The binder covered a stretch of RsmD where exposed β-strands run between two helices, a surface that mixes aromatic and aliphatic side chains with charged ones. The target, from an unclassified member of Candidatus Omnitrophota, is a 16S rRNA guanine methyltransferase, and the binder was a 63-residue helical miniprotein. All structures and effects on binding described here were computed, and none was tested by experiment.

Target sequence: MLVYLMKILTGSLRGRGILFKPNPHLRPTGDKVRKAIFDLLRGEIEGKRVLDLFSGTGALGLEALSNGASWVTFVEANRAQAVKIRQNLAKLGVPEKAWVLRKDVFEAMEYLSRKGEAYDVVFLDPPYGGGLAGRVLEALSQAPFLGQGAFVVLECHKKELIQSPSGRLKAIQTKVYGDTRLVVYR

Starting binder: MSSIDDLGFRIMKLMGKMTKEERRELMIMLNKAMTLKEAGEDTELVKALMKRIKEMLDKIEKR

Folding the sequences together gives this model.
Amino acid sequence: MLVYLMKILTGSLRGRGILFKPNPHLRPTGDKVRKAIFDLLRGEIEGKRVLDLFSGTGALGLEALSNGASWVTFVEANRAQAVKIRQNLAKLGVPEKAWVLRKDVFEAMEYLSRKGEAYDVVFLDPPYGGGLAGRVLEALSQAPFLGQGAFVVLECHKKELIQSPSGRLKAIQTKVYGDTRLVVYR
Amino acid sequence: MSSIDDLGFRIMKLMGKMTKEERRELMIMLNKAMTLKEAGEDTELVKALMKRIKEMLDKIEKR
């Protein structure tokens, strides 16, 4: 049995391990890309509520906790991945700062829209292709759970066409790392 | 009736009114209940954990 180890790259938990099992449907954010996201967001995570849509291994949300997020909601539809995220939260000593919502992303957004609490930072790392990134981004641009001045960070393939959302979100920064494009919206 | 997801959301909503120890106890119970439910073990224990979480949250909310 192989259990791969990823490491927290920045913040108070830097150097701590994240356990996961390799899976052909799981594509964890690479170290360079994850570090770049948190460099771009320097100073914007402390004390904030974070939403990790398409959490996968949970690496982005766990990094946010290391950088002082007050709360992270992880959205992950796959049961095995959700269990692993909860296990890693316990291992890292921060189970009280996060919640794993096991729903597909559209069910989660509908649920959160009814609840009236807002998020300050949203990570969006959908599977590549199929127009999913654009559809979720459009829904987010209209979402009542998106706090005033909130950041949305999209990770997508550099060749994927993403239309500008019709709602309140504007792209303010774009970076390319290998085959990955990061777009920050506000 | 509150779902287990509703209880998770309430913990997030009310975390400013609870101690670190209360938040930890609530999250341990919530994660145990979620794990049991996801395993198809929707048992009396899941119901008891959810009831206890709700009782604690009701008290915290009234502070």

Each candidate was made from the best design so far, called the incumbent, and compared with it.

## Candidate 1: D5G, D6L, K13D

These replacements lay in the binder's first helix. Asp5 touched the target's Leu101, Lys103 and Tyr111, Asp6 bonded to Tyr111 and Lys115, and Lys13 rested against Glu117. Predicted binding, given all three changes, stayed about level, and the incumbent was kept. Gly5 and Leu6 made no lasting contacts, but in a shifted pose Asp13 formed a salt bridge with the target's Lys115, and the binder's Phe9 reached Leu101 and Tyr111. These gains may have offset the losses.

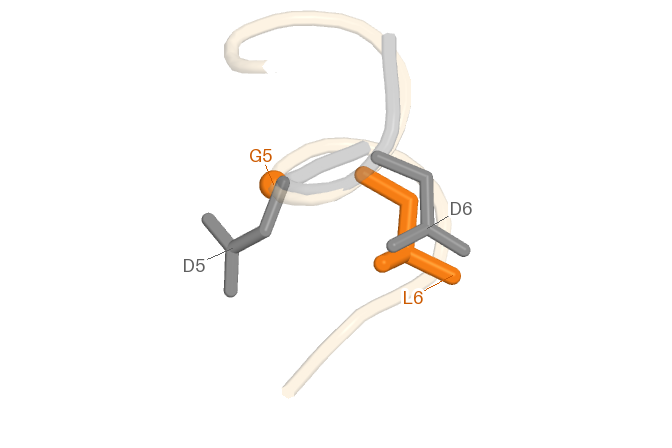
D5G and D6L, with the old binder laid onto the new pose and no target residue near enough to draw; close-ups show old side chains in gray, new ones in orange and target residues in blue. Dashes in these pictures mark polar contacts in a single prediction; only those that persist from model to model count as bonds in the text.

## Candidate 2: D5N, K13E, L30I, E38P

Besides Asp5 and Lys13, this candidate replaced two second-helix residues. Leu30 grazed the target's Trp99, while Glu38 lay against Arg79 and Arg102 and paired with Arg86. With these replacements, the binder was predicted to grip the target far worse. No reliable pose emerged. Proline removes the charge facing the arginines and can disrupt a helix, making it a plausible but unproven cause.

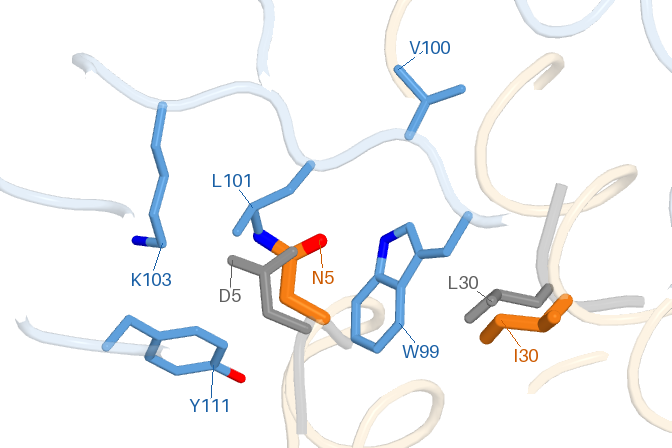
D5N and L30I, with target residues Trp99, Leu101, Lys103 and Tyr111.

## Candidate 3: D6N, I11L, N31S

The binder's Asp6 engaged the target's Tyr111 and Lys115, Ile11 leaned on Trp71, and Asn31 brushed Arg86. The variant was predicted to bind far worse, and its placement was uncertain. Asparagine cannot form a salt bridge, but candidate 1 had tolerated losing Asp6, so the contacts offered no clear explanation.

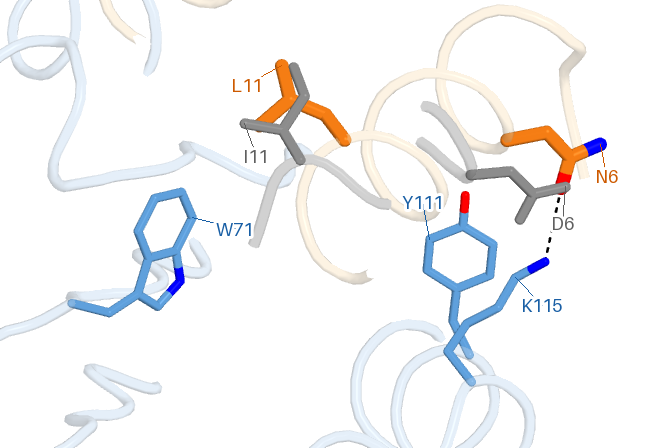
D6N and I11L, with target residues Trp71, Tyr111 and Lys115.

## Candidate 4: D5V, F9E, R24V

Along with Asp5, this candidate replaced Phe9, which nestled among the target's Trp99, Leu112, Lys115 and Glu117, and Arg24, which paired with Glu96. Judged against the incumbent, the set conferred diminished predicted binding, with no dependable pose. An acid in place of the phenyl ring could have been costly, though the other changes may have contributed.

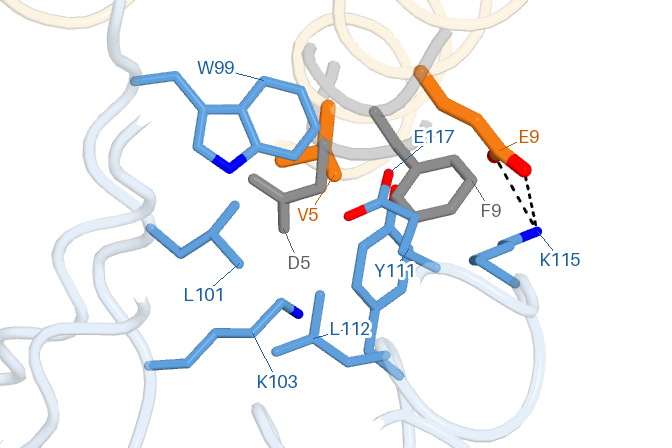
F9E and D5V, with target residues including Trp99, Leu101, Tyr111 and Leu112.

## Candidate 5: F9D

Here only Phe9 was replaced, in its niche beside the target's Trp99 and Leu112. When F9D was introduced, predicted binding declined, and the binder could not be placed with confidence. Aspartate is short and costly to strip of water, so it probably suited this partly nonpolar niche poorly, and it could also have been repelled by Glu117.

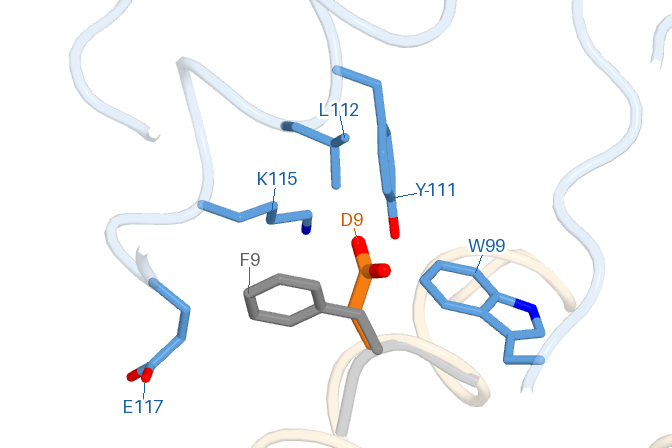
F9D laid onto the earlier pose, with target residues Trp99, Tyr111, Leu112, Lys115 and Glu117.

## Candidate 6: F9W

The same Phe9, between the target's Trp99, Leu112, Lys115 and Glu117, became tryptophan. Modeled binding remained about level, and the incumbent stood. Trp9 lay against Trp99 and Lys115 but missed Leu112 and Glu117, and the binder's Lys13 also left Glu117. The niche apparently accepted a larger aromatic ring without benefiting from it.

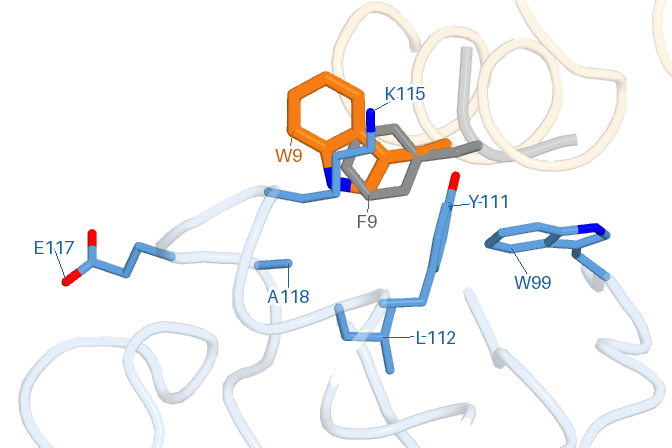
F9W, with target residues including Trp99, Leu112, Lys115 and Glu117.

## Candidate 7: F9R, M12Y, K13R

The binder's Phe9, Met12 and Lys13 all touched the target's Glu117, and Met12 also met Trp71 and Tyr119. With these replacements, the predicted grip on the target was far worse, and no trustworthy pose was found. A charge in the Phe9 niche or a rigid ring replacing flexible methionine might have been responsible.

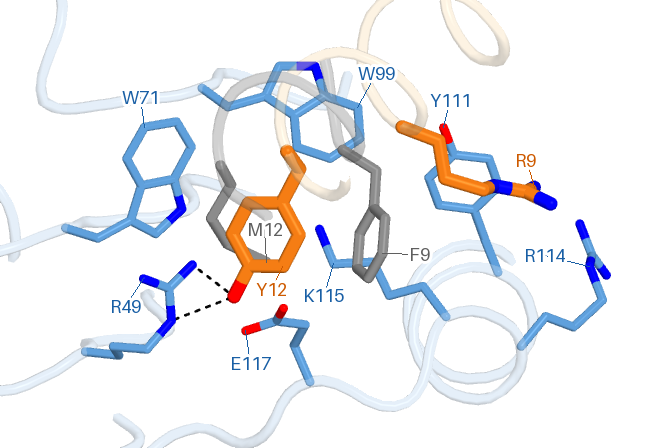
M12Y and F9R, with target residues including Arg49, Trp71, Trp99 and Glu117.

## Candidate 8: D6I, F9I, M15Y, N31R

Asp6 and Phe9 shared the target's Lys115, Met15 rested on Trp71, and Asn31 lay just within reach of Arg86. This variant was computed to bind far worse and had no well-defined pose. Isoleucine lacks a flat ring, and Arg31 could have put like charges together, but neither effect was isolated.

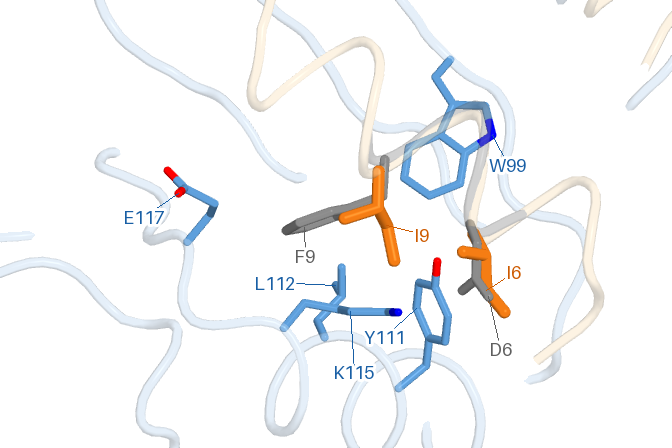
F9I and D6I laid onto the earlier pose, with target residues including Trp99, Tyr111 and Lys115.

## Candidate 9: F9W, T35L, E38K

F9W returned alongside replacements of Thr35, which skimmed the target's Arg86, and Glu38, which formed a salt bridge with it. Relative to the incumbent, the combination conferred weaker predicted binding and an uncertain pose. Since F9W alone had been about neutral, suspicion fell on its companions, especially a positive lysine directed toward arginines.

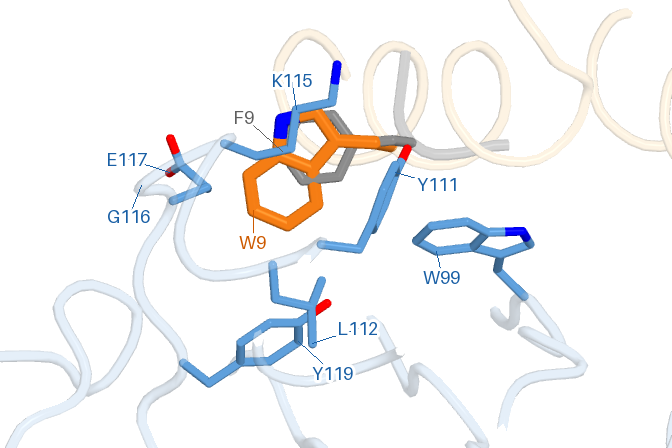
F9W, with target residues including Trp99, Leu112, Lys115 and Tyr119.

## Candidate 10: E38D

The binder's Glu38, facing the target's Arg79, Arg86 and Arg102, was shortened by one methylene group. When this replacement was introduced, predicted binding held about steady, and the incumbent remained. Asp38 preserved the contacts and added a salt bridge with Arg102. Either acid seemed to suit this basic patch, and the extra pairing brought no evident gain.

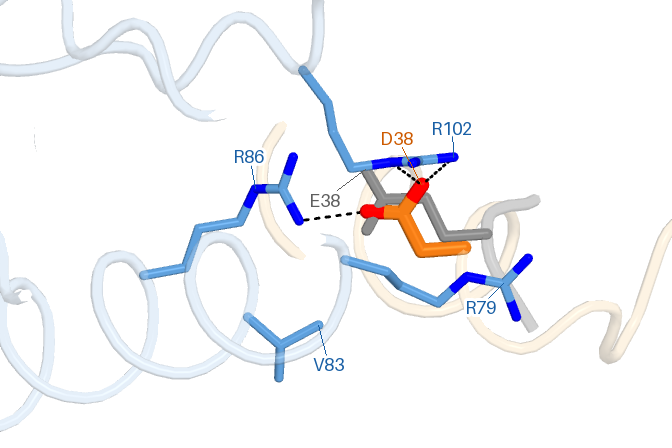
E38D, with target residues Arg79, Val83, Arg86 and Arg102.

## Candidate 11: D6M, K20Q, E38Y

Asp6 and Glu38 formed salt bridges with the target's Lys115 and Arg86, respectively, whereas Lys20 had no regular partner. Predicted binding, given these replacements, dropped sharply, and no convincing pose was obtained. Removing acids from both ends of the interface was a possible reason.

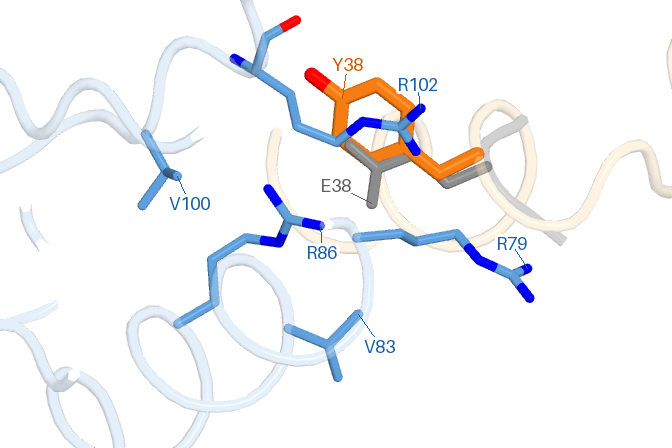
E38Y laid onto the earlier pose, with target residues including Arg79, Arg86 and Arg102.

## Candidate 12: T43P

Thr43, near the start of the binder's third helix, had no sustained contact with the target. With T43P, the binder was predicted to grip far better, and it became the incumbent.

Pro43 also stayed clear of the target. Elsewhere, the binder's Ile4 settled on Trp99 and Met12 reached Arg49, while Asp5 gained a hydrogen bond to Trp99 and gave up its Lys103 salt bridge and Tyr111 packing. Proline often fits the first turn of a helix and may have steadied the fold, but the contacts alone did not explain so large a gain.

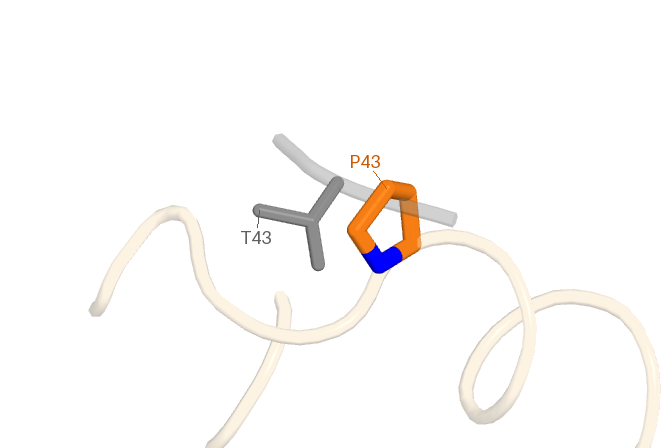
T43P, with no target residue near enough to draw.

## Candidate 13: M27A, N31F, T35E, M50R

In the new incumbent, Met27 lay across the target's Trp71, Glu96 and Trp99, and Asn31 grazed Pro95 and Trp99. Thr35 and Met50 had no persistent contacts. The variant was predicted to bind better, and all four replacements were carried forward.

Phe31 fitted against the target's Arg86, Leu89, Pro95 and Trp99, and Ala27 met Pro95 and Glu96, while Glu35 and Arg50 found no stable partners. The new ring probably covered nonpolar surface that asparagine had left open, perhaps helped by a smaller neighbor, although neither replacement was tested alone.

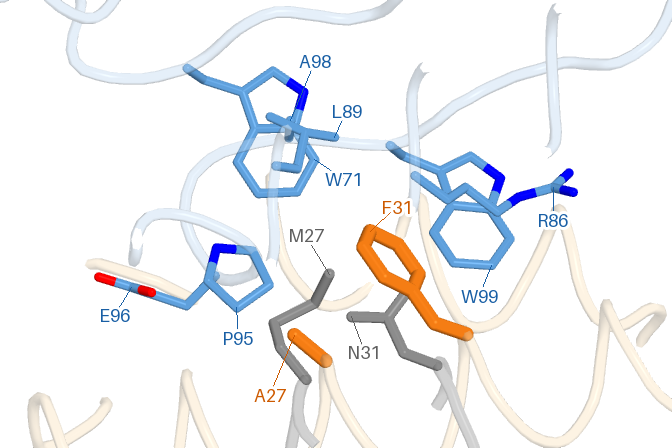
M27A and N31F, with target residues including Arg86, Leu89, Pro95 and Trp99.

## Candidate 14: F9L, R23M, M34Y

The binder's Phe9 now touched the target's Leu112, Lys115 and Glu117, Arg23 hydrogen-bonded to the Glu96 backbone, and Met34 rested on Trp99. Judged against the incumbent, these replacements conferred greatly diminished predicted binding, without a reliable pose. The lost ring, the lost hydrogen bond or crowding by tyrosine could each have mattered.

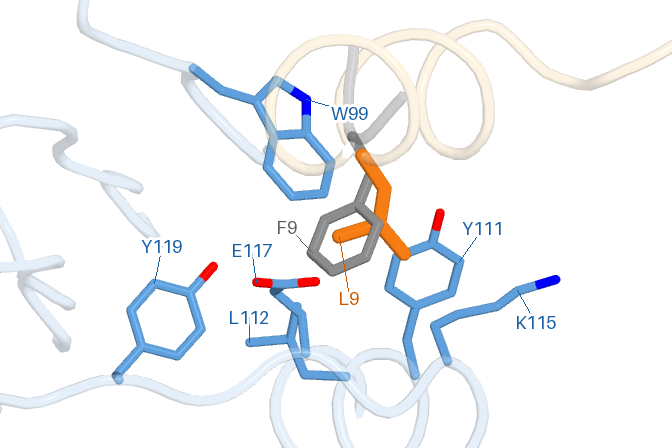
F9L, with target residues including Trp99, Leu112, Lys115 and Glu117.

## Candidate 15: K13R, I28L, E61A

Lys13 lay against the target's Glu117, while Ile28 and Glu61 made no consistent contact. When these replacements were introduced, predicted binding improved, and all were retained.

Arg13 stayed on Glu117, Leu28 reached Pro95, and Ala61 remained off the interface. The binder's Asp5 regained Tyr111 and Glu35 met Arg86, though Ile11 left Trp71, Met12 left Tyr119 and Arg23 lost its hydrogen bond. Fuller coverage of Pro95 may have helped, but the credit belonged to the set.

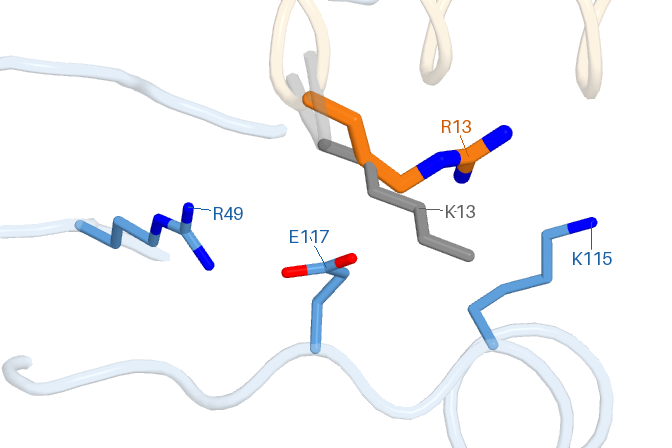
K13R, with target residues Arg49, Lys115 and Glu117.

## The resulting design

Candidate 15 was the best overall, combining T43P, M27A, N31F, T35E, M50R, K13R, I28L and E61A. Its interface was modeled with confidence, and it was predicted to bind far better than the starting design.

Final binder: MSSIDDLGFRIMRLMGKMTKEERRELALMLFKAMELKEAGEDPELVKALRKRIKEMLDKIAKR

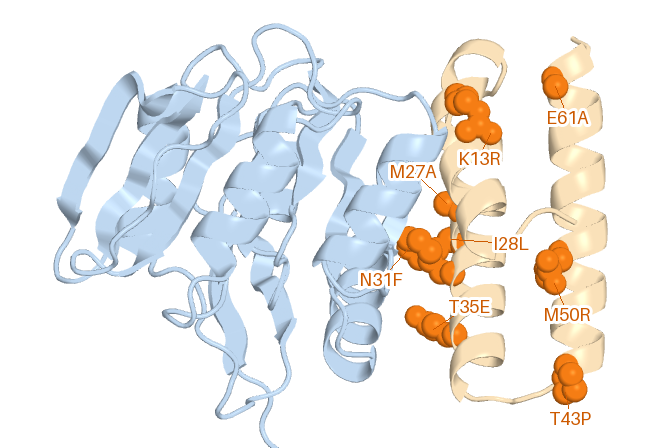
The final complex, with the target in pale blue, the binder in pale orange and side chains that differ from the start as orange spheres.

## What the target asked of a binder

The predictions favored nonpolar coverage around the target's Trp99, supplied by binder positions 4, 9, 30 and 31. Position 9 suited an aromatic ring, with phenylalanine and tryptophan about equal. Aspartate there weakened predicted binding, and other nonaromatic residues appeared only in losing combinations. Phe31, Ala27 and Leu28 covered the target's Pro95, although their value was seen only in groups, and Met12 lay on Trp71.

Around this center, the models favored an acid at binder position 38, facing the target's arginines, and candidates with proline, lysine or tyrosine there all fared worse. The binder's Asp5 and Asp6 supplied polar contacts to Trp99, Tyr111 and Lys115, though one shifted pose managed without them. Away from the interface, the predictions strongly favored proline at position 43, the only replacement that improved modeled binding when tried alone.